Biochemist: The target is MobC, a plasmid mobilization relaxosome protein from Bacteroidia: MKTIKNRNSNGRPAKKPSEKKGYKITVKMATEEYYSMKAKAGLVGINRSEFIRQCIRSTVIKQRLSPELMRHIRQLSGMANNVNQIARTANAAGYIEVHNHCLIMSERLDKVIKRIEDDC

The starting design is an 83-residue minibinder: SIPDEFLSPDEQEQRRNDEFTRTVANNYFGMHQNFAKAIAELEAGIANSKEDTTDMRLILAILKRMARLTLKIHILLMRILAS

Co-folded model of the target and the binder:
Amino acid sequence: MKTIKNRNSNGRPAKKPSEKKGYKITVKMATEEYYSMKAKAGLVGINRSEFIRQCIRSTVIKQRLSPELMRHIRQLSGMANNVNQIARTANAAGYIEVHNHCLIMSERLDKVIKRIEDDC
Amino acid sequence: SIPDEFLSPDEQEQRRNDEFTRTVANNYFGMHQNFAKAIAELEAGIANSKEDTTDMRLILAILKRMARLTLKIHILLMRILAS
């Protein structure tokens, strides 16, 4: 909410806590990394701290869990109730029924595993 | 953990996907344990049987495959989460 009233001589409003640069970290870098970062900051005409902050703001973190991979993981989740039911009934049902269910499900699981391994 | 208000929409989605994947990995480890228990019980039944155990050994083989596949899924998902 803006509440400025007859405050022409008041200073600049204080930064919100989320806007202050109050956190400091120390990072060890390989020599090659350091000089690469220094050169890049120099090319764009900003100091090293601002260069690092811009990289953080603009970075697309490499996704371990791509949309394609998540589709496969969701498929594993959807199969989980059936697989778990088979595991619980393995000693109770007749041999043919349990064996056929396990055979079918094992092939489906193996197929999904292979798709996940290919996406990694 | 970092509060949601400090995460972008994409980062929030990544957190949800990580949590979902960990839940799936844990579920498959539980299934592996259930198959391992069923395998142990069936092995004991085979060892104590006075009759032909051909059908029991066929079931044992596929239960062992299910135990291996469920563990492989658990390990694979945990490796992805750790990468």
């Amino acid at each position: 909410m803006k509440t400025i009233k007859n405050r022409n001589s008041n200073g600049r409003p204080a930064k919100k806590p989320s806007e202050k640069k109050g956190y400091k970290i120390t990072v060890k870098m390989a020599t090659e990394e350091y000089y690469s970062m220094k050169a890049k900051a120099g090319l764009v005409g900003i100091n090293r701290s601002e260069f690092i902050r811009q990289c953080i703001r603009s970075t697309v973190i490499k996704q371990r869990l791509s949309p394609e991979l998540m589709r496969h993981i969701r498929q594993l989740s959807g199969m989980a109730n059936n697989v778990n039911q088979i595991a619980r009934t393995a000693n109770a049902a007749g041999y043919i029924e349990v064996h056929n269910h396990c055979l079918i499900m094992s092939e489906r699981l193996d197929k999904v595993i292979k798709r996940i391994e290919d996406d990694c | 953990s970092i509060p949601d208000e400090f995460l972008s929409p994409d980062e929030q989605e990544q957190r949800r996907n990580d949590e979902f994947t960990r839940t799936v990995a844990n579920n498959y480890f539980g299934m592996h344990q259930n198959f391992a228990k069923a395998i142990a019980e069936l092995e004991a039944g085979i060892a104590n049987s006075k009759e032909d155990t051909t059908d029991m050994r066929l079931i044992l083989a596929i239960l062992k495959r299910m135990a291996r596949l469920t563990l492989k899924i658990h390990i694979l998902l945990m490796r992805i989460l750790a990468s």

Where do they meet?

Structural biologist: Two binder helices lie against a mostly helical site running from target Gln63 to Cys120, where hydrophobic side chains mix with polar ones such as Asn84, Ser106 and Glu117. All structures and effects here are computed rather than measured, with each effect drawn from a comparison of predicted interfaces. Every trial is judged against the template, meaning the best design so far.

Biochemist: What does M31I do in the first helix?

Structural biologist: It is expected to reduce affinity sharply. Binder Met31 rests against target Ala80, Val83 and Asn84. Isoleucine branches close to the backbone and may fit differently, but this variant cannot be placed reliably on the target, so there are no new contacts to explain the loss.

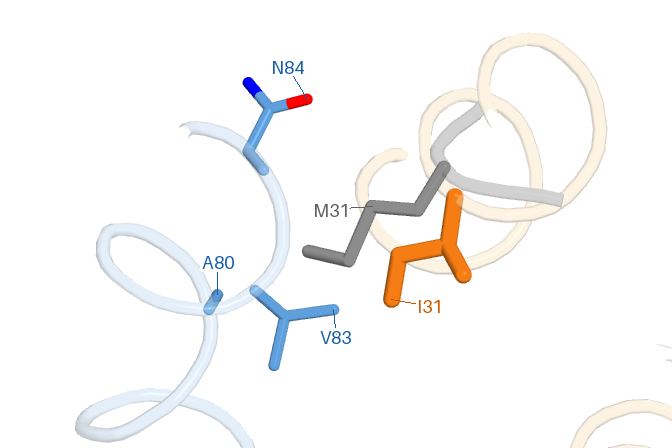
M31I is overlaid on the template's pose near target Ala80, Val83 and Asn84, with the old side chain gray, the new one orange and target residues blue. In every panel, a dashed line is a polar contact in that particular model; the description keeps to bonds found in a majority of the models.

Biochemist: And D55M+I62F, in the second helix?

Structural biologist: This pair is expected to reduce affinity. Binder Asp55 lies against target Tyr95, whereas Met55 only grazes target Ile96. Binder Phe62 meets target His99, Cys102 and Leu103, as isoleucine does, but binder Arg65 loses its salt bridge to target Glu107. The bulky ring may crowd the helices, though either edit could be responsible.

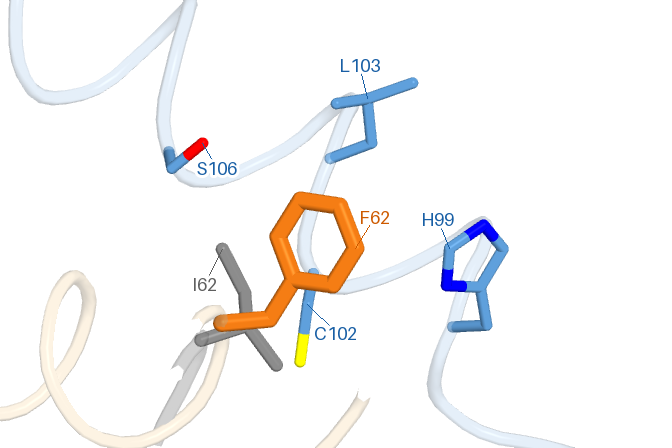
I62F is shown with target His99, Cys102, Leu103 and Ser106.

Biochemist: How does N17L+F35Y fare?

Structural biologist: Expected affinity stays about the same. Binder Leu17 keeps the contact with target Met70 and adds Leu65. Binder Tyr35 retains target Ile86 and Ala87 while hydrogen bonding to the Val83 backbone. Lost contacts at binder Met56 and Met66 may offset these additions.

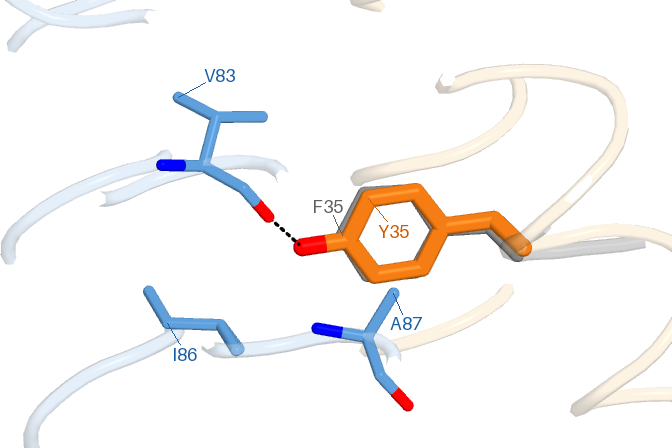
F35Y appears beside target Val83, Ile86 and Ala87.

Biochemist: What about M31W?

Structural biologist: Tryptophan is expected to reduce affinity. It keeps methionine's target partners, Ala80, Val83 and Asn84, and even hydrogen bonds to Asn84. However, binder Gln14 loses target Gln63 and binder Val24 loses target Ser77, suggesting that making room for the large ring disturbs the helix farther along.

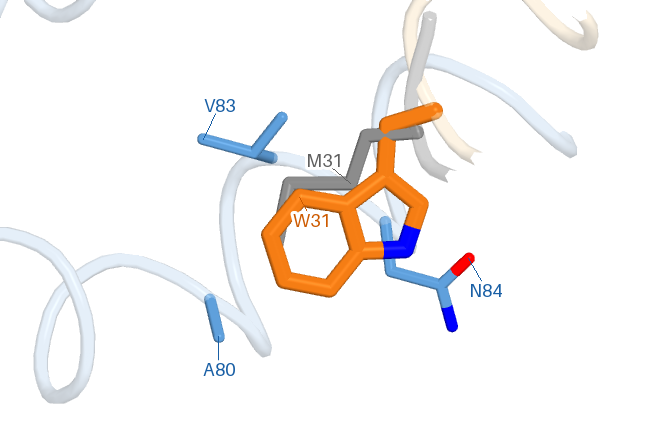
M31W is drawn with target Ala80, Val83 and Asn84.

Biochemist: What happens with S83Q, at the binder's tail?

Structural biologist: No real change in affinity is expected. Binder Ser83 only brushes target Arg64, while Gln83 forms a backbone hydrogen bond with it. Such a bond needs no particular side chain and may be worth little at a chain end.

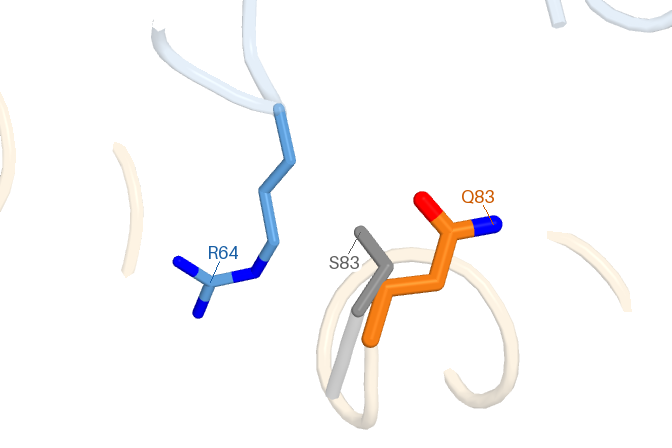
S83Q is shown next to target Arg64.

Biochemist: And M66E?

Structural biologist: That edit is expected to reduce affinity. Binder Met66 nestles against target Cys102, Met105 and Ser106. Glutamate instead touches target Ile86 and hydrogen bonds to Ser106, while binder Met56 and Ile62 also lose contacts. Placing a charge in this largely nonpolar patch probably costs more than the hydrogen bond repays.

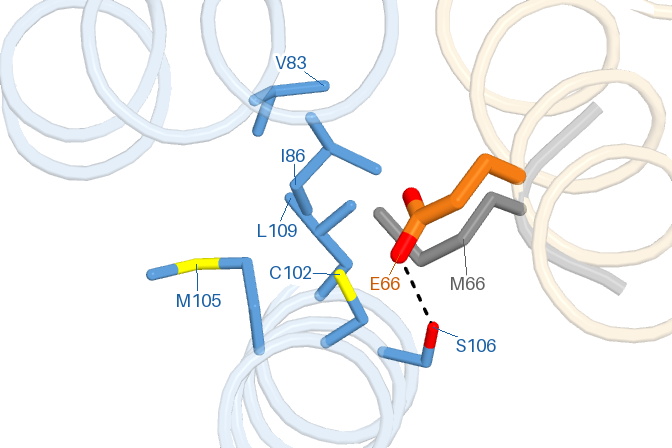
M66E sits among target Val83, Ile86, Cys102, Met105, Ser106 and Leu109.

Biochemist: How does M56V compare?

Structural biologist: It is expected to leave affinity essentially unchanged. Binder Met56 leans on target Tyr95, and the shorter valine has no lasting partner on the target. That methionine contact therefore seems dispensable.

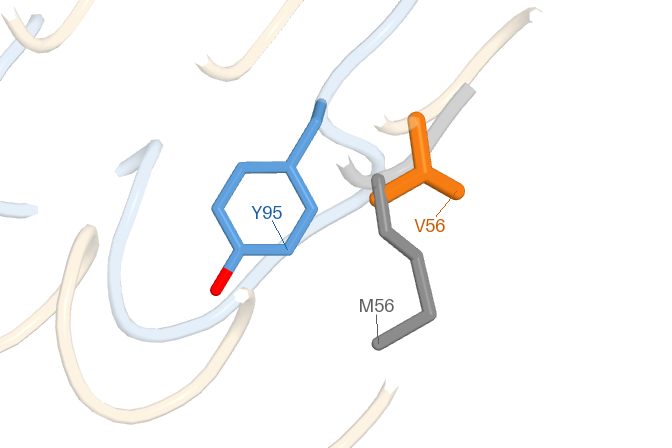
M56V is pictured with target Tyr95.

Biochemist: What comes of L58H+R65E?

Structural biologist: Predicted affinity holds roughly level. Binder residue 58 only skims target His99 as either leucine or histidine. Reversing the charge at binder position 65 removes salt bridges to target Glu107 and Asp110 and loosens contact with Ser106. Those bridges may contribute little, as is common when water competes for the charges.

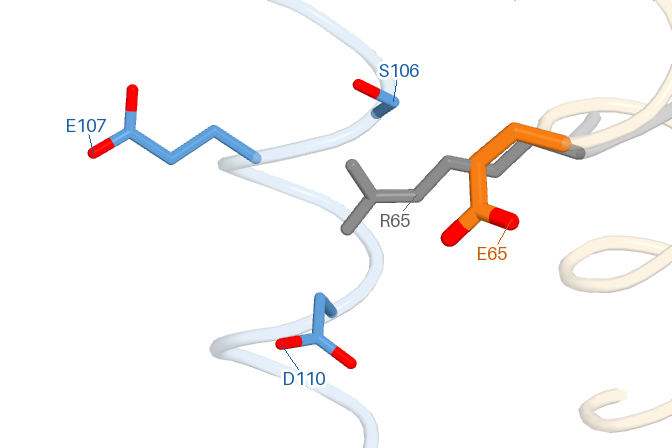
R65E is shown with target Ser106, Glu107 and Asp110.

Biochemist: And A38T?

Structural biologist: Affinity is expected to be much the same. Binder Ala38 hardly reaches target Ala90, while the larger threonine contacts both Ala90 and Asn91. Binder Met56 meanwhile loses target Tyr95. The added packing brings no evident benefit, and the starting design is still the template.

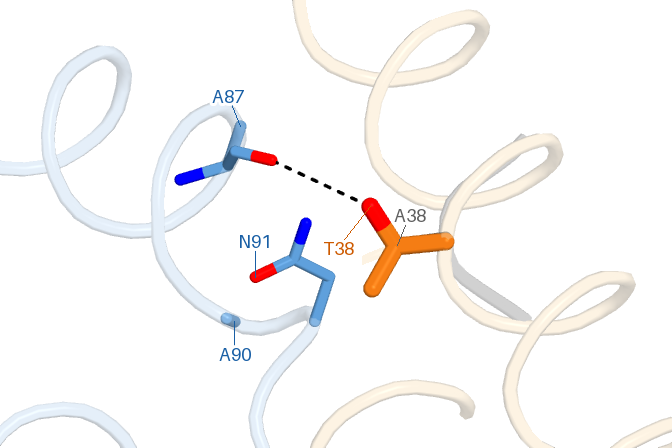
A38T appears near target Ala87, Ala90 and Asn91.

Biochemist: What does I62G do?

Structural biologist: It is expected to enhance affinity, and this variant becomes the template. Binder Ile62 contacts target His99, Cys102 and Leu103, whereas glycine just grazes Cys102. In exchange, binder Ile59 gains target Val98, and binder Leu69 gains target Leu109. Glycine usually destabilizes a helix, but removing bulk here may let this one settle better against the target. That would also fit the poorer result of the pair containing I62F.

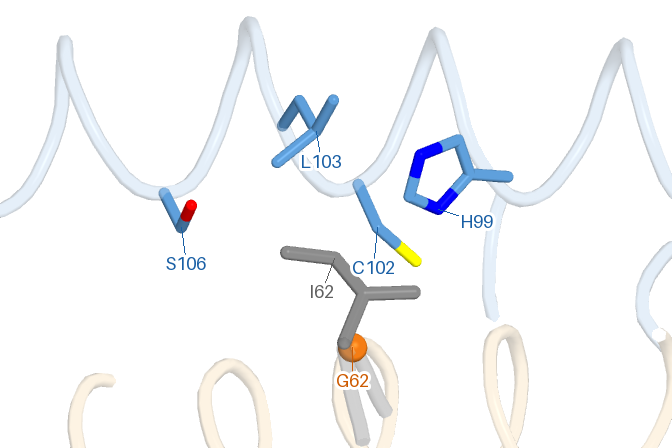
I62G is drawn with target His99, Cys102, Leu103 and Ser106.

Biochemist: How about N17Y+R65P?

Structural biologist: Together they are expected to reduce affinity greatly. Binder Tyr17 adds target Leu65 to the existing Met70 contact. Binder Arg65 hydrogen bonds to target Ser106 in this template, but proline scarcely reaches it. Although the early part of the first helix gains contacts, binder Glu41 loses its hydrogen bond to target Asn91, and binder Met56 and Ile59 lose packing.

Proline is the likelier cause, since it lacks the backbone hydrogen a helix needs, and glutamate appears tolerated at that position. The trial does not separate the two edits, however.

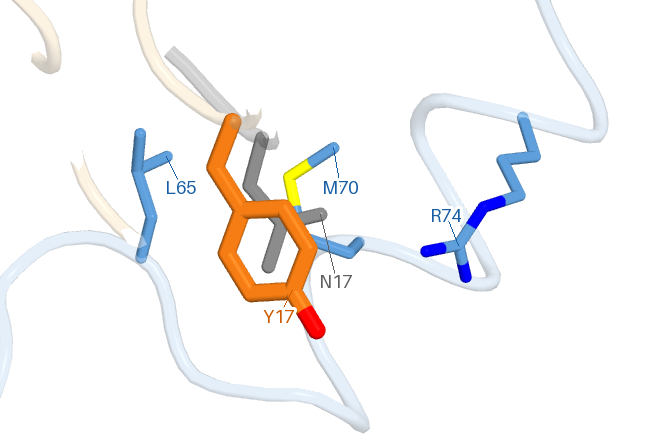
N17Y is shown beside target Leu65, Met70 and Arg74.

Biochemist: And M31I+G45K?

Structural biologist: This combination is expected to enhance affinity, so both edits join I62G in the template. Binder Ile31 keeps methionine's contacts with target Ala80, Val83 and Asn84. Binder Gly45 has no stable partner, whereas Lys45 hydrogen bonds to the backbone of target Asn91. The binder's Ala38 gains a backbone hydrogen bond to that same residue, and its Tyr28 trades target Leu109 for Ala80.

Lysine may help through its reach and its greater preference for helices, but neither edit can take the credit alone. M31I by itself fares very badly in the starting design, so its effect seems to depend on the surrounding sequence.

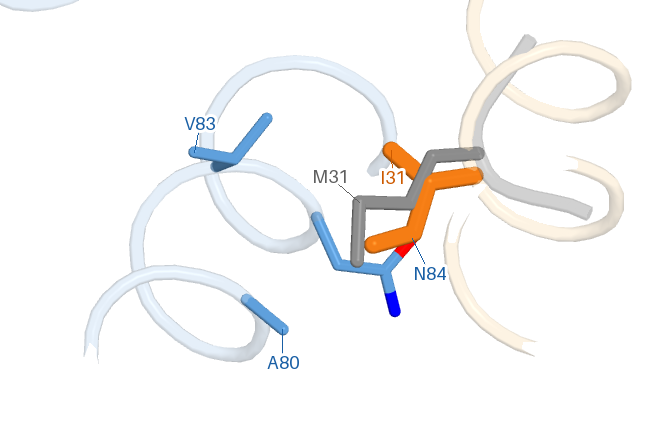
M31I appears with target Ala80, Val83 and Asn84.

Biochemist: What follows from I31V?

Structural biologist: Little change in affinity is expected, and the template keeps isoleucine. The smaller valine holds target Val83 and Asn84 but gives up Ala80, while binder Arg65 gains a salt bridge to target Glu107. Either branched side chain seems adequate in this background.

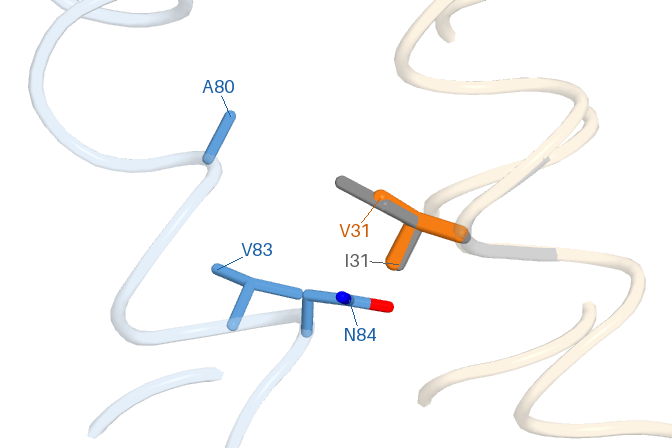
I31V is pictured against target Ala80, Val83 and Asn84.

Biochemist: How does T21I+L58K turn out?

Structural biologist: Expected affinity is similar to the template's. Binder Ile21 adds target Met70 to threonine's partners, target Leu65 and Ile73. Binder Lys58 makes less contact with target His99 than leucine does. Binder Val24 also loses target Ile73, and binder Ile59 loses target His99, so gains and losses may cancel.

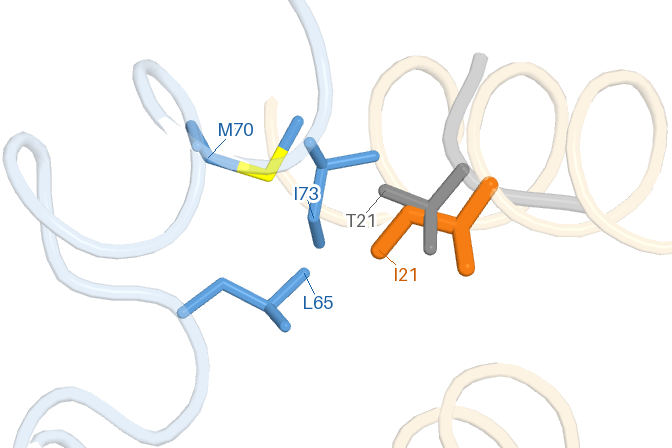
T21I is shown with target Leu65, Met70 and Ile73.

Biochemist: What about F35Y+T70H?

Structural biologist: The pair is expected to have a roughly neutral effect on affinity. Binder Tyr35 preserves the ring's contacts with target Val83, Ile86 and Ala87, adding a hydrogen bond to the Val83 backbone. Binder His70 rests on that valine, which threonine only brushes, and binder Met66 now reaches it too. The contacts do not explain why this brings no gain.

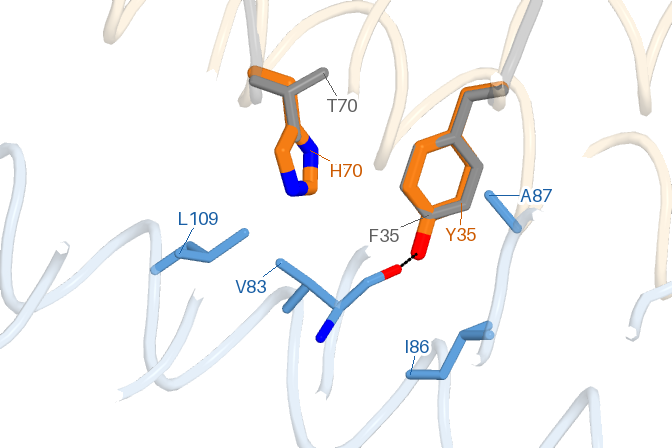
F35Y+T70H is drawn with target Val83, Ile86, Ala87 and Leu109.

Biochemist: And N17K+S83W?

Structural biologist: Predicted affinity hardly moves. Binder Lys17 touches target Leu65 as well as asparagine's partner, target Met70, while binder Thr21 loses that leucine. Binder Trp83 has no persistent contact, giving up the backbone hydrogen bond that serine makes to target Arg64 in this template. The tail again seems to matter little.

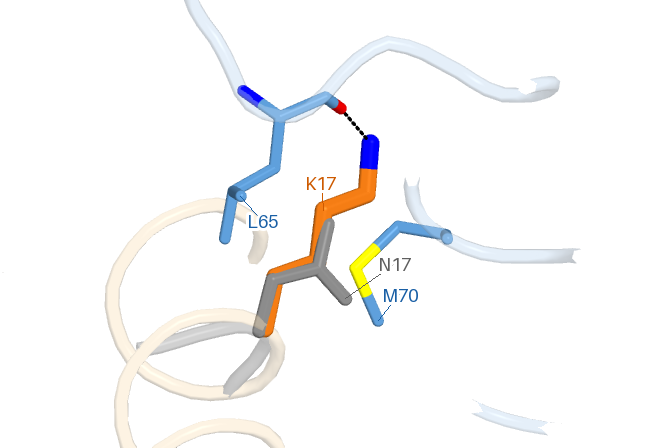
N17K is shown near target Leu65 and Met70, with the old binder overlaid on the new pose.

Biochemist: What does L81D do?

Structural biologist: Affinity is expected to remain about level, so the template stands. Binder Leu81 only skirts target Arg64 and Leu65, and aspartate is similarly marginal beside target Lys62. Binder Asp18 switches its salt bridge from target Arg64 to Lys62, and binder Thr21 loses target Leu65. This edge apparently tolerates some rearrangement.

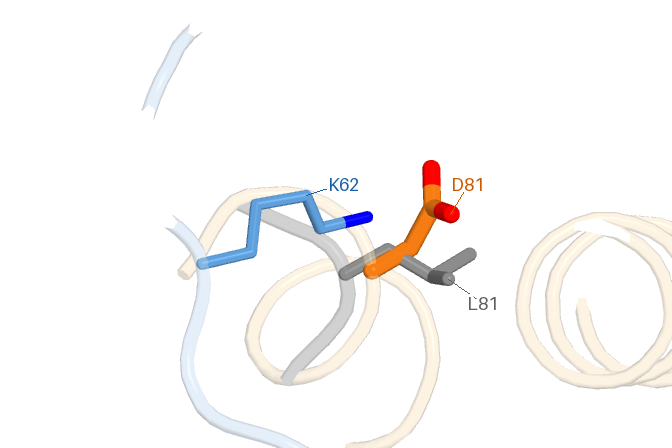
L81D appears beside target Lys62, with the old binder superimposed on the new pose.

Biochemist: Which design ranks best overall?

Structural biologist: The one carrying M31I+G45K+I62G, a combination expected to enhance affinity greatly over the start: SIPDEFLSPDEQEQRRNDEFTRTVANNYFGIHQNFAKAIAELEAKIANSKEDTTDMRLILAGLKRMARLTLKIHILLMRILAS

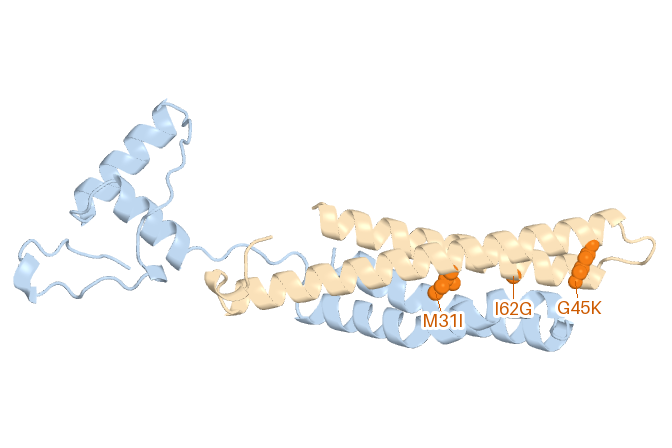
The whole complex shows the target in pale blue and the binder in pale orange, with side chains that differ from the start as orange spheres.

Biochemist: So what does this target want from a binder?

Structural biologist: The predictions favor two helices with a long hydrophobic face. On the first, binder Phe20 and Val24 cover target Ile73 and Ser77, while binder Tyr28, Ile31 and Phe35 follow the target from Leu76 to Ala87. On the second, binder Ile59 meets target Tyr95, Val98 and His99, and binder Met66, Leu69, Ile73 and Leu76 span target Cys102 to Glu117. Polar links join binder Asn34 to target Asn84, binder Glu41 and Lys45 to target Asn91, and binder Lys72 to target Glu117. Many of these positions are never varied, so their importance is inferred from contacts.

Among the edited binder positions, the predictions favor minimal bulk at 62, a nonpolar side chain at 66, and a modest aliphatic one at 31, where isoleucine or valine works in the company of Lys45 and Gly62. They argue against tryptophan at 31, glutamate at 66 and, less directly, phenylalanine at 62 or proline at 65. Extra contacts near the binder's ends offer little predicted benefit, and how well both helices sit on the target appears to matter more.